# Side-chain replacements in a minibinder against an anti-sigma factor antagonist

The surface this minibinder covers, on an anti-sigma factor antagonist from Actinomycetes, is part loop and part helix. The loops present two phenylalanines and several acidic side chains, while the helices offer a patch of leucines and alanines along with an arginine. The 79-residue binder lays two helices across this site.

Target sequence: MGLWVGSEVFNGWRVVAVVGELDFDTVPMLATRLEEDVTGGWAVLDLGGVTFMTSAGLALLLEWHRRLAEKGGALRIAAPQAQVLRLFALADVVHVLDVRGTTQEACG

Starting binder sequence: MNEKEKKEAIEKLKVEVLLIINIIRFFKERGSKEGLEEKGNVLFEIIAELIEKKGGDKAEEIYREIKKEYEKEMKKLLS

Predicted structure:
Amino acid sequence: MGLWVGSEVFNGWRVVAVVGELDFDTVPMLATRLEEDVTGGWAVLDLGGVTFMTSAGLALLLEWHRRLAEKGGALRIAAPQAQVLRLFALADVVHVLDVRGTTQEACG
Amino acid sequence: MNEKEKKEAIEKLKVEVLLIINIIRFFKERGSKEGLEEKGNVLFEIIAELIEKKGGDKAEEIYREIKKEYEKEMKKLLS
């Protein structure tokens, strides 16, 4: 299935919402949108609509985490579903990625 | 799945393998030295699931080739 990506600014955060599966077929679209839309240092990636993520997705998240940290900002991850949380736990990245339960919490 | 489709899937899955390698390099460069092979092996389990989703009647053959690629690349990184 396809991937849907939308973005808006809320409370000073660039919020990028993603719906679908993040794998080698779809990650390039998200990467392009992040390059286009995330121009400042503060972003939230809303994963509430993501049902499956592979290493391609995780690699993209870690790259943007690093980029924004280097600019003195932050990437926050909002509302990951069970499979994505399992991936984060299995890869032991929960202590690296700033995960919040809702997008509202991530923007606060 | 025909032979062209199989080859295309294998090339995309090799990219997934390299992305695992980049994730492990990320942790290695930050000074993490323990558990890196285990972390990579766990990430590879997700690639195995992806192969089941995408590989059709060729999934076992694709798995064997991709696992061999993963083991080669991980050995290079951690050697």

All structures and outcomes here are computed, so experiments might show otherwise.

In the starting model, the binder's first helix runs from the target's Phe24, past Thr54, Ser55 and Ala56, to Val93. Its second helix covers the target's Phe52, Leu90 and Ala91 and pairs lysines with nearby acidic residues. Each trial makes one or more replacements in the parent, the best binder so far, and is compared with it.

1. p.Glu16His, p.Ile23Ser, p.Val42Leu and p.Leu43Tyr together: a large predicted impairment of binding. In the parent, Glu16 hydrogen-bonds to the target's Thr54 and Ser55 and to the backbone of Phe24 and Ala56. Binder residues Ile23, Val42 and Leu43 rest against the leucine and alanine patch. The variant cannot be placed reliably, so its contacts are unknown. Losing the carboxylate and some nonpolar contact could both matter, but the four effects cannot be separated.

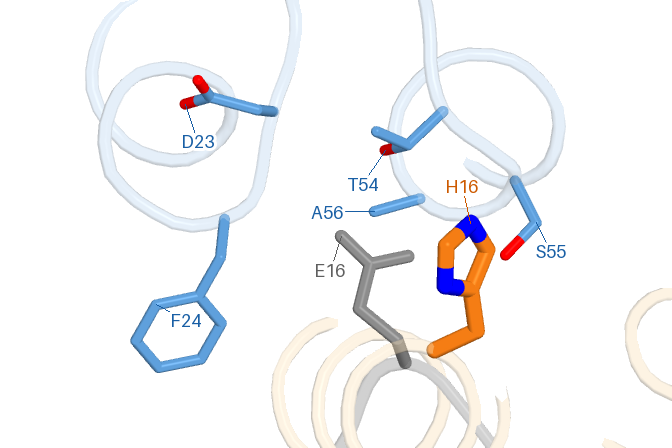
Close-up of p.Glu16His, with the old side chain gray, the new one orange, and target residues Asp23, Phe24, Thr54, Ser55 and Ala56 blue. These views use one predicted model apiece and draw its polar contacts as dashes; the text follows the consensus of the predictions, so the two can differ.

2. Our model suggests that combining p.Leu13Phe, p.Glu16Arg, p.Phe27Pro and p.Glu49Arg greatly hinders recognition of the target. The parent's Leu13, Phe27 and Glu49 lie against the target's Phe24, Val93 and Phe52, respectively, whereas the variant has no dependable binding position. Arginine reverses the charge of the binder's hydrogen-bonded Glu16, and proline tends to disrupt a helix, so either could contribute. The starting design remains the parent.

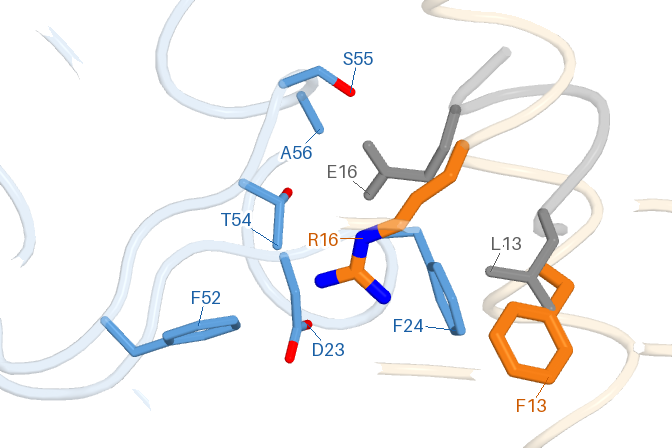
p.Glu16Arg and p.Leu13Phe, overlaid on the parent's pose, near target Phe24, Phe52, Thr54 and Ser55.

3. The predicted interaction between the target and the p.Val42Glu variant benefits greatly. Valine offers only nonpolar contact with the target's Leu90. Glutamate keeps that contact and adds a salt bridge to the target's Arg86, while binder Ile46 gains contact with target Leu87. The likely advantage is that one side chain serves two neighbours, with methylene groups for the leucine and a negative tip for the arginine. Glu42 is carried forward.

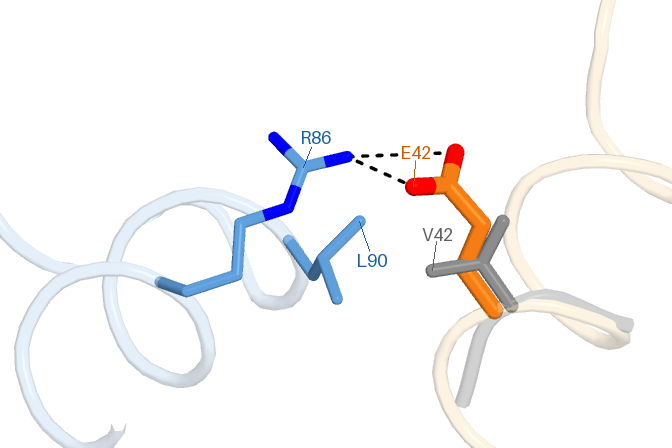
p.Val42Glu beside target Arg86 and Leu90, with the earlier binder overlaid on the variant's pose.

4. With p.Ile23Phe introduced, the binder's predicted affinity falls. In the current parent, Ile23 on the first helix touches the target's Ala91. The larger phenylalanine keeps this contact and also reaches the target's Ser55, Leu58 and Leu62. The contacts do not explain the decline: touching more of the target need not mean fitting it better. The parent keeps Ile23.

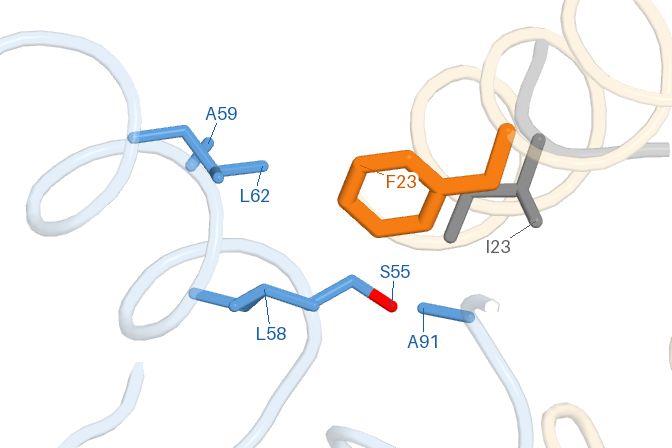
p.Ile23Phe among target Ser55, Leu58, Ala59, Leu62 and Ala91.

5. p.Lys39Phe: a severe impairment of modelled binding. Lys39, on the binder's second helix, only grazes the target's Leu90 in this parent, although it forms a salt bridge with target Asp92 in the starting model. The variant yields no trustworthy complex. So slight a contact does not account for so large a loss, though a flexible, positive side chain may suit this neighbourhood better than a bulky ring. Lys39 stays.

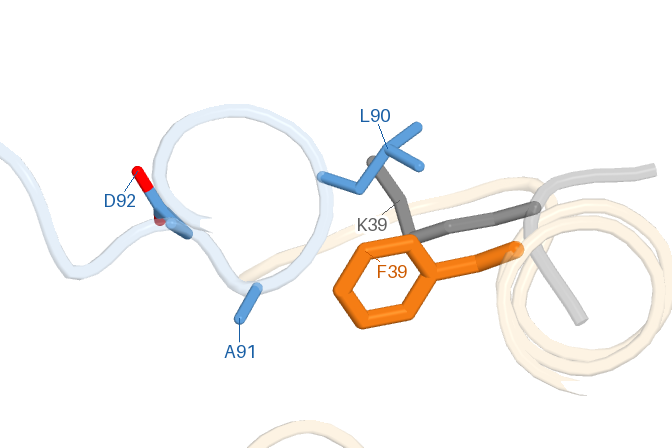
p.Lys39Phe near target Leu90, Ala91 and Asp92.

6. Our model suggests that p.Ile20Met enhances recognition of the target. Either side chain at this first-helix position only brushes the target's Ser55, and the differences appear elsewhere. Binder Glu16 gains packing and a backbone hydrogen bond with target Phe24, binder Ile23 gains target Leu58, and both Ile23 and Phe27 of the binder lose target Ala91. The unbranched methionine may let the helix settle differently. Met20 joins the parent.

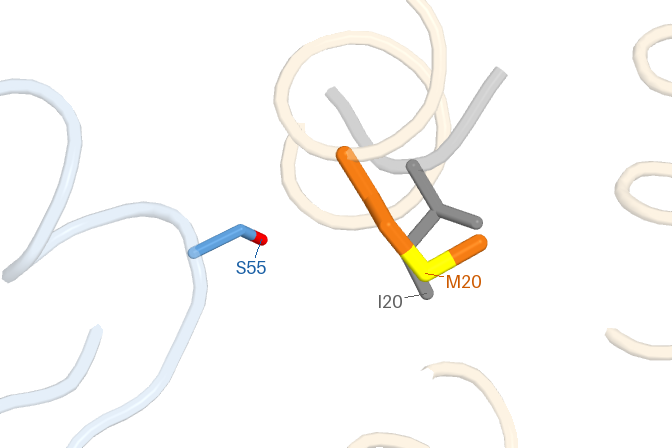
p.Ile20Met beside target Ser55.

7. The modelled interaction between the target and the variant carrying p.Glu16Leu, p.Glu45Asp, p.Ile46Ser and p.Lys54Tyr suffers heavily. In the parent, Glu45 pairs with target Arg86, Ile46 covers target Phe52, Thr54 and Leu87, and Lys54 pairs with target Asp23 and Asp25. No reliable arrangement emerges for the variant. It gives up the hydrogen-bonding side chain of Glu16, a nonpolar contact and a positive charge all at once, so the cause is unresolved. The parent stands.

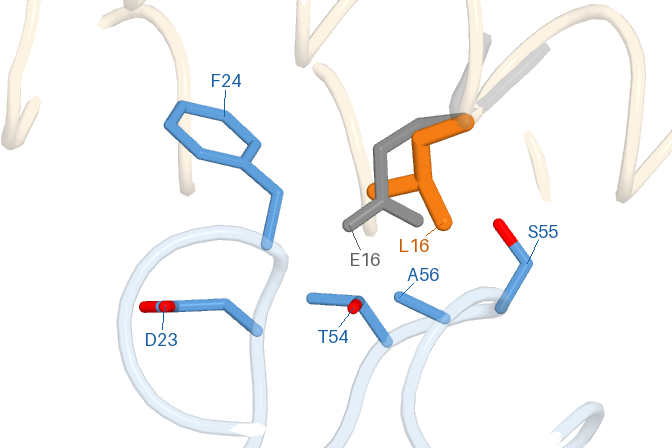
p.Glu16Leu, overlaid on the parent's pose, near target Phe24, Thr54, Ser55 and Ala56.

8. With p.Ala9Leu, p.Ile23Phe, p.Phe27Gln and p.Glu49Gln introduced, the computed affinity rises. Binder Leu9 reaches the target's Phe24, where alanine makes no lasting contact. Binder Phe23 keeps target Leu58 and Leu62 and trades Ala59 for Ser55 and Ala91. At binder position 27, nonpolar contacts with target Leu62, Val93 and Val96 give way to a hydrogen bond with the Leu90 backbone and contact with Asp92. Binder Gln49 stays against target Phe52. Elsewhere, binder Arg30 gains a salt bridge to target Asp92, while binder Glu16 loses some hydrogen bonds. Phe23 alone is unfavorable in trial 4, so either its new surroundings suit it or the other replacements outweigh its cost. All four are carried forward.

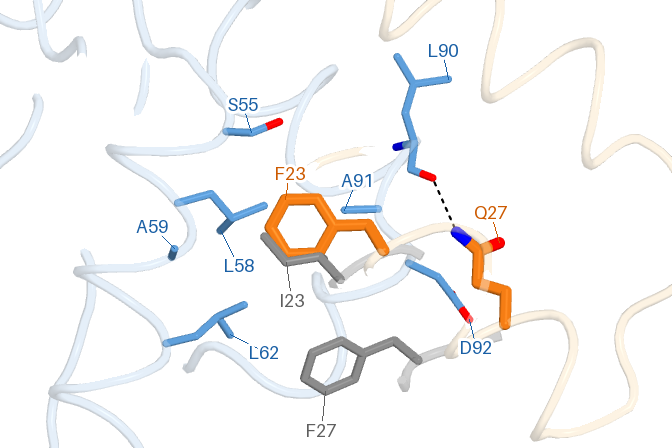
p.Ile23Phe and p.Phe27Gln with target Leu58, Leu62, Leu90, Ala91 and Asp92.

9. p.Gln27Asn, p.Arg30Thr, p.Glu42Leu and p.Gln49Ile together: a predicted impairment. The binder's shorter Asn27 still touches target Asp92 but loses the hydrogen bond to the Leu90 backbone. Binder Thr30 and Leu42 cannot form the salt bridges to target Asp92 and Arg86. Packing persists between binder Leu42 and target Leu90, and between binder Ile49 and target Phe52, which suggests that the missing polar contacts are collectively responsible. The parent is retained.

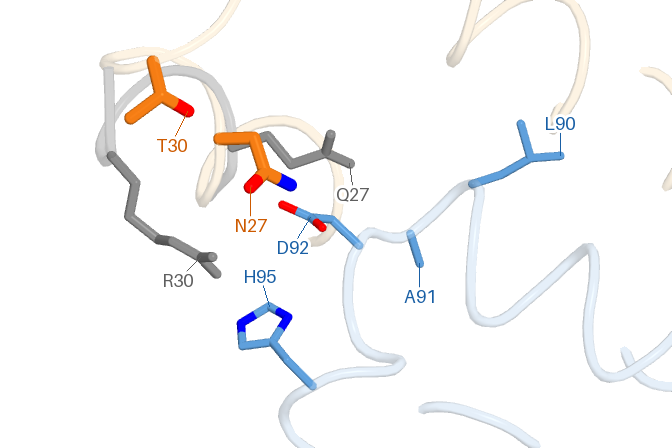
p.Gln27Asn and p.Arg30Thr near target Leu90, Ala91, Asp92 and His95.

10. Our model suggests that p.Glu42Asp has little effect on recognition of the target. Aspartate is one methylene shorter than glutamate, yet it keeps both the salt bridge to the target's Arg86 and the contact with Leu90. Read alongside trial 3, this implies that negative charge matters more here than exact length. With no clear gain, Glu42 stays.

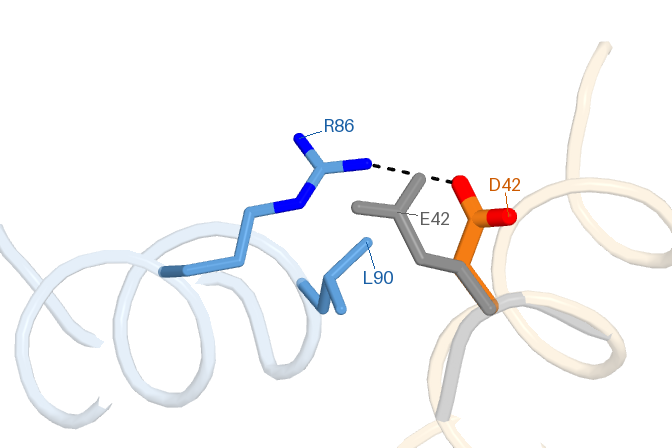
p.Glu42Asp beside target Arg86 and Leu90.

11. The predicted interaction between the target and the p.Glu16Phe variant suffers severely. The parent's Glu16 hydrogen-bonds to target Thr54 and to the backbone of Ser55 and Ala56, where a target helix begins. Such sites typically expose backbone NH groups that suit a carboxylate, and a phenyl ring cannot take over that role. The variant finds no convincing placement, and this time a single replacement is responsible, probably through the loss of these bonds. Glu16 is kept.

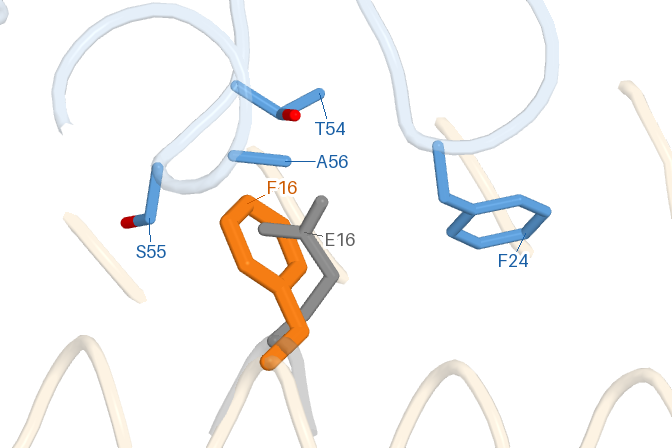
p.Glu16Phe, overlaid on the parent's pose, near target Phe24, Thr54, Ser55 and Ala56.

12. With p.Arg30Gln introduced, the expected affinity holds roughly steady. The parent's Arg30, on the first helix, forms a salt bridge with target Asp92, whereas glutamine makes no persistent contact. This bridge seems to add little, perhaps because water competes well for both charges. The loss in trial 9 therefore more likely involves the other replacements. The parent is unchanged.

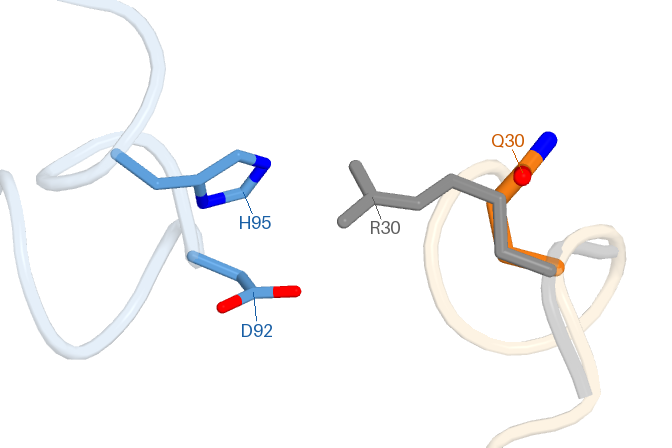
p.Arg30Gln near target Asp92 and His95.

13. p.Glu16Ser, p.Ile24Leu, p.Gln27Met and p.Gln49Tyr together: a major predicted impairment. The variant's position on the target is too uncertain to assign contacts. Serine is uncharged and probably too short to reproduce the bonds of binder Glu16, and methionine cannot donate the hydrogen bond that binder Gln27 makes to target Leu90. The parent's Ile24 only skims that leucine, and its Gln49 rests on target Phe52, but neither site can be excluded. None of the four is kept.

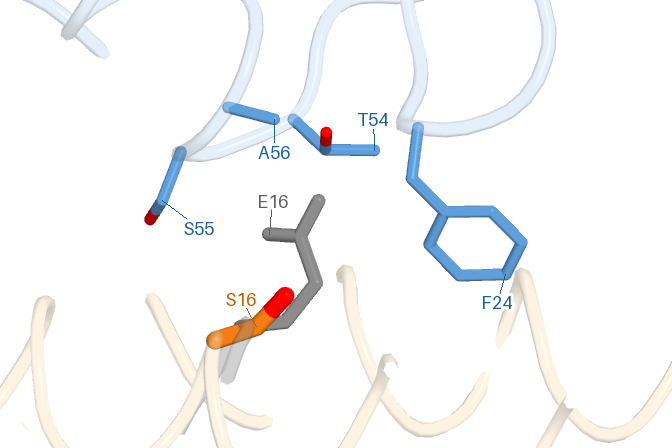
p.Glu16Ser, overlaid on the parent's pose, near target Phe24, Thr54, Ser55 and Ala56.

14. Our model suggests that the set p.Lys12Phe, p.Leu19Met, p.Ile46Leu and p.Lys54Tyr strongly hinders recognition of the target. The parent's Lys12 and Lys54 both lean on target Phe24 and pair with Asp25, with Lys54 also reaching target Asp23. Aromatic rings cannot supply those charges. The milder replacements reshape binder Leu19, against target Ser55 and Ala56, and binder Ile46, against target Phe52, Thr54 and Leu87. Without a reliable complex, charge loss is only a plausible explanation. The parent stands.

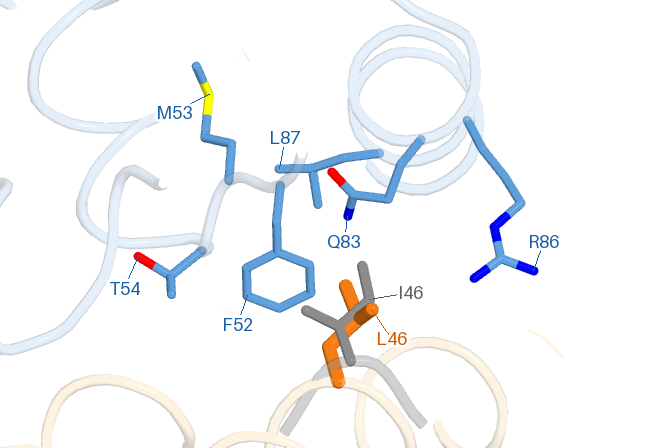
p.Ile46Leu among target Phe52, Met53, Thr54, Gln83, Arg86 and Leu87.

15. The computed interaction between the target and the variant carrying p.Glu16Ser, p.Met20Ile, p.Gln27Leu and p.Leu50Ile suffers greatly. The binder loses the hydrogen-bonding groups of Glu16 and Gln27 and undoes the replacement from trial 6. It also shifts the branch point of Leu50, which sits against target Asp23, Phe24 and Thr54. The model settles on no clear binding mode, and any of these changes could contribute. The parent is retained.

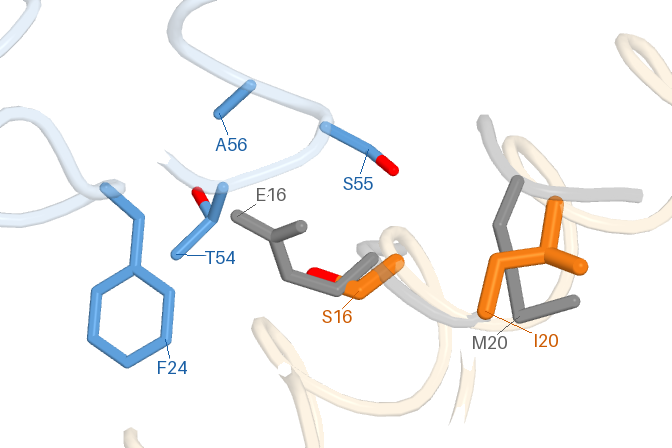
p.Glu16Ser and p.Met20Ile, overlaid on the parent's pose, near target Phe24, Thr54, Ser55 and Ala56.

16. With p.Leu50Tyr introduced, the predicted affinity falls sharply. Like leucine, tyrosine at this second-helix position touches the target's Asp23 and Thr54, but it contacts Phe52 in place of Phe24. Binder residues Leu9, Leu13 and Glu16 also lose their packing against target Phe24, while binder Val15 gains it. The larger side chain appears to disturb the whole cluster around that ring. Leu50 stays.

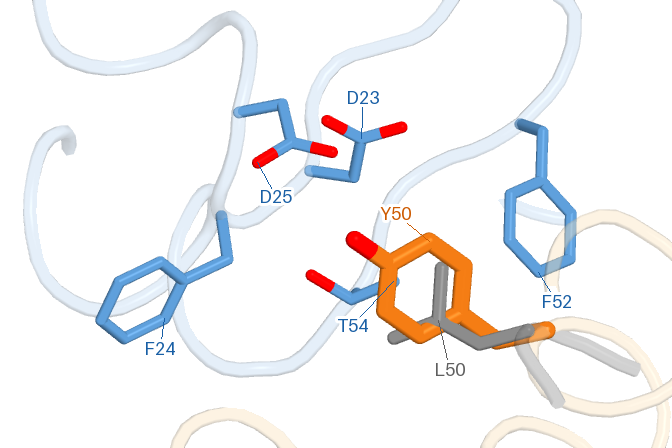
p.Leu50Tyr among target Asp23, Phe24, Asp25, Phe52 and Thr54.

The best design overall is the variant from trial 8, which carries p.Ala9Leu, p.Ile20Met, p.Ile23Phe, p.Phe27Gln, p.Val42Glu and p.Glu49Gln. It is predicted to bind far better than the starting design, and its interface is modelled with confidence.

Final binder sequence: MNEKEKKELIEKLKVEVLLMINFIRFQKERGSKEGLEEKGNELFEIIAQLIEKKGGDKAEEIYREIKKEYEKEMKKLLS

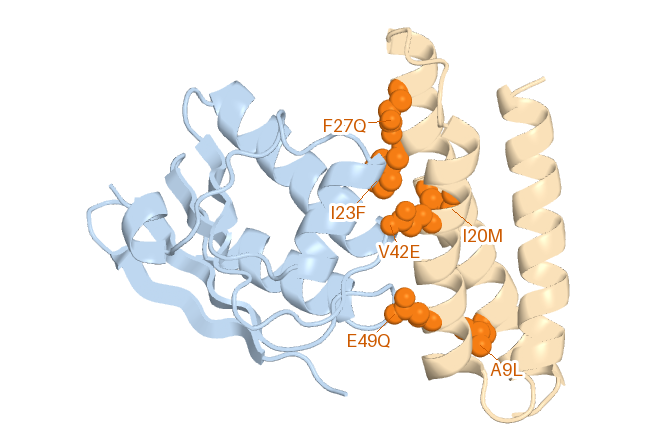
The whole final complex, with the target pale blue, the binder pale orange, and side chains that differ from the start as orange spheres.

For this target, the predictions favor two acidic side chains on the binder: glutamate at position 16, facing target Thr54, Ser55 and Ala56, and glutamate or aspartate at 42, facing target Arg86. They also favor leucine over tyrosine at 50 and methionine over isoleucine at 20. In the best model, binder Leu9, Leu13 and Leu50 gather around target Phe24, binder Ile46 covers target Phe52 and Leu87, and binder lysines 12, 53 and 54 meet the target's acidic loop residues. The binder's Leu9, Phe23, Gln27 and Gln49 are supported only as a group, while its Arg30 salt bridge appears dispensable. The predictions disfavor phenylalanine at binder positions 16 and 39, tyrosine at 50, and combinations that remove several hydrogen bonds or salt bridges at once.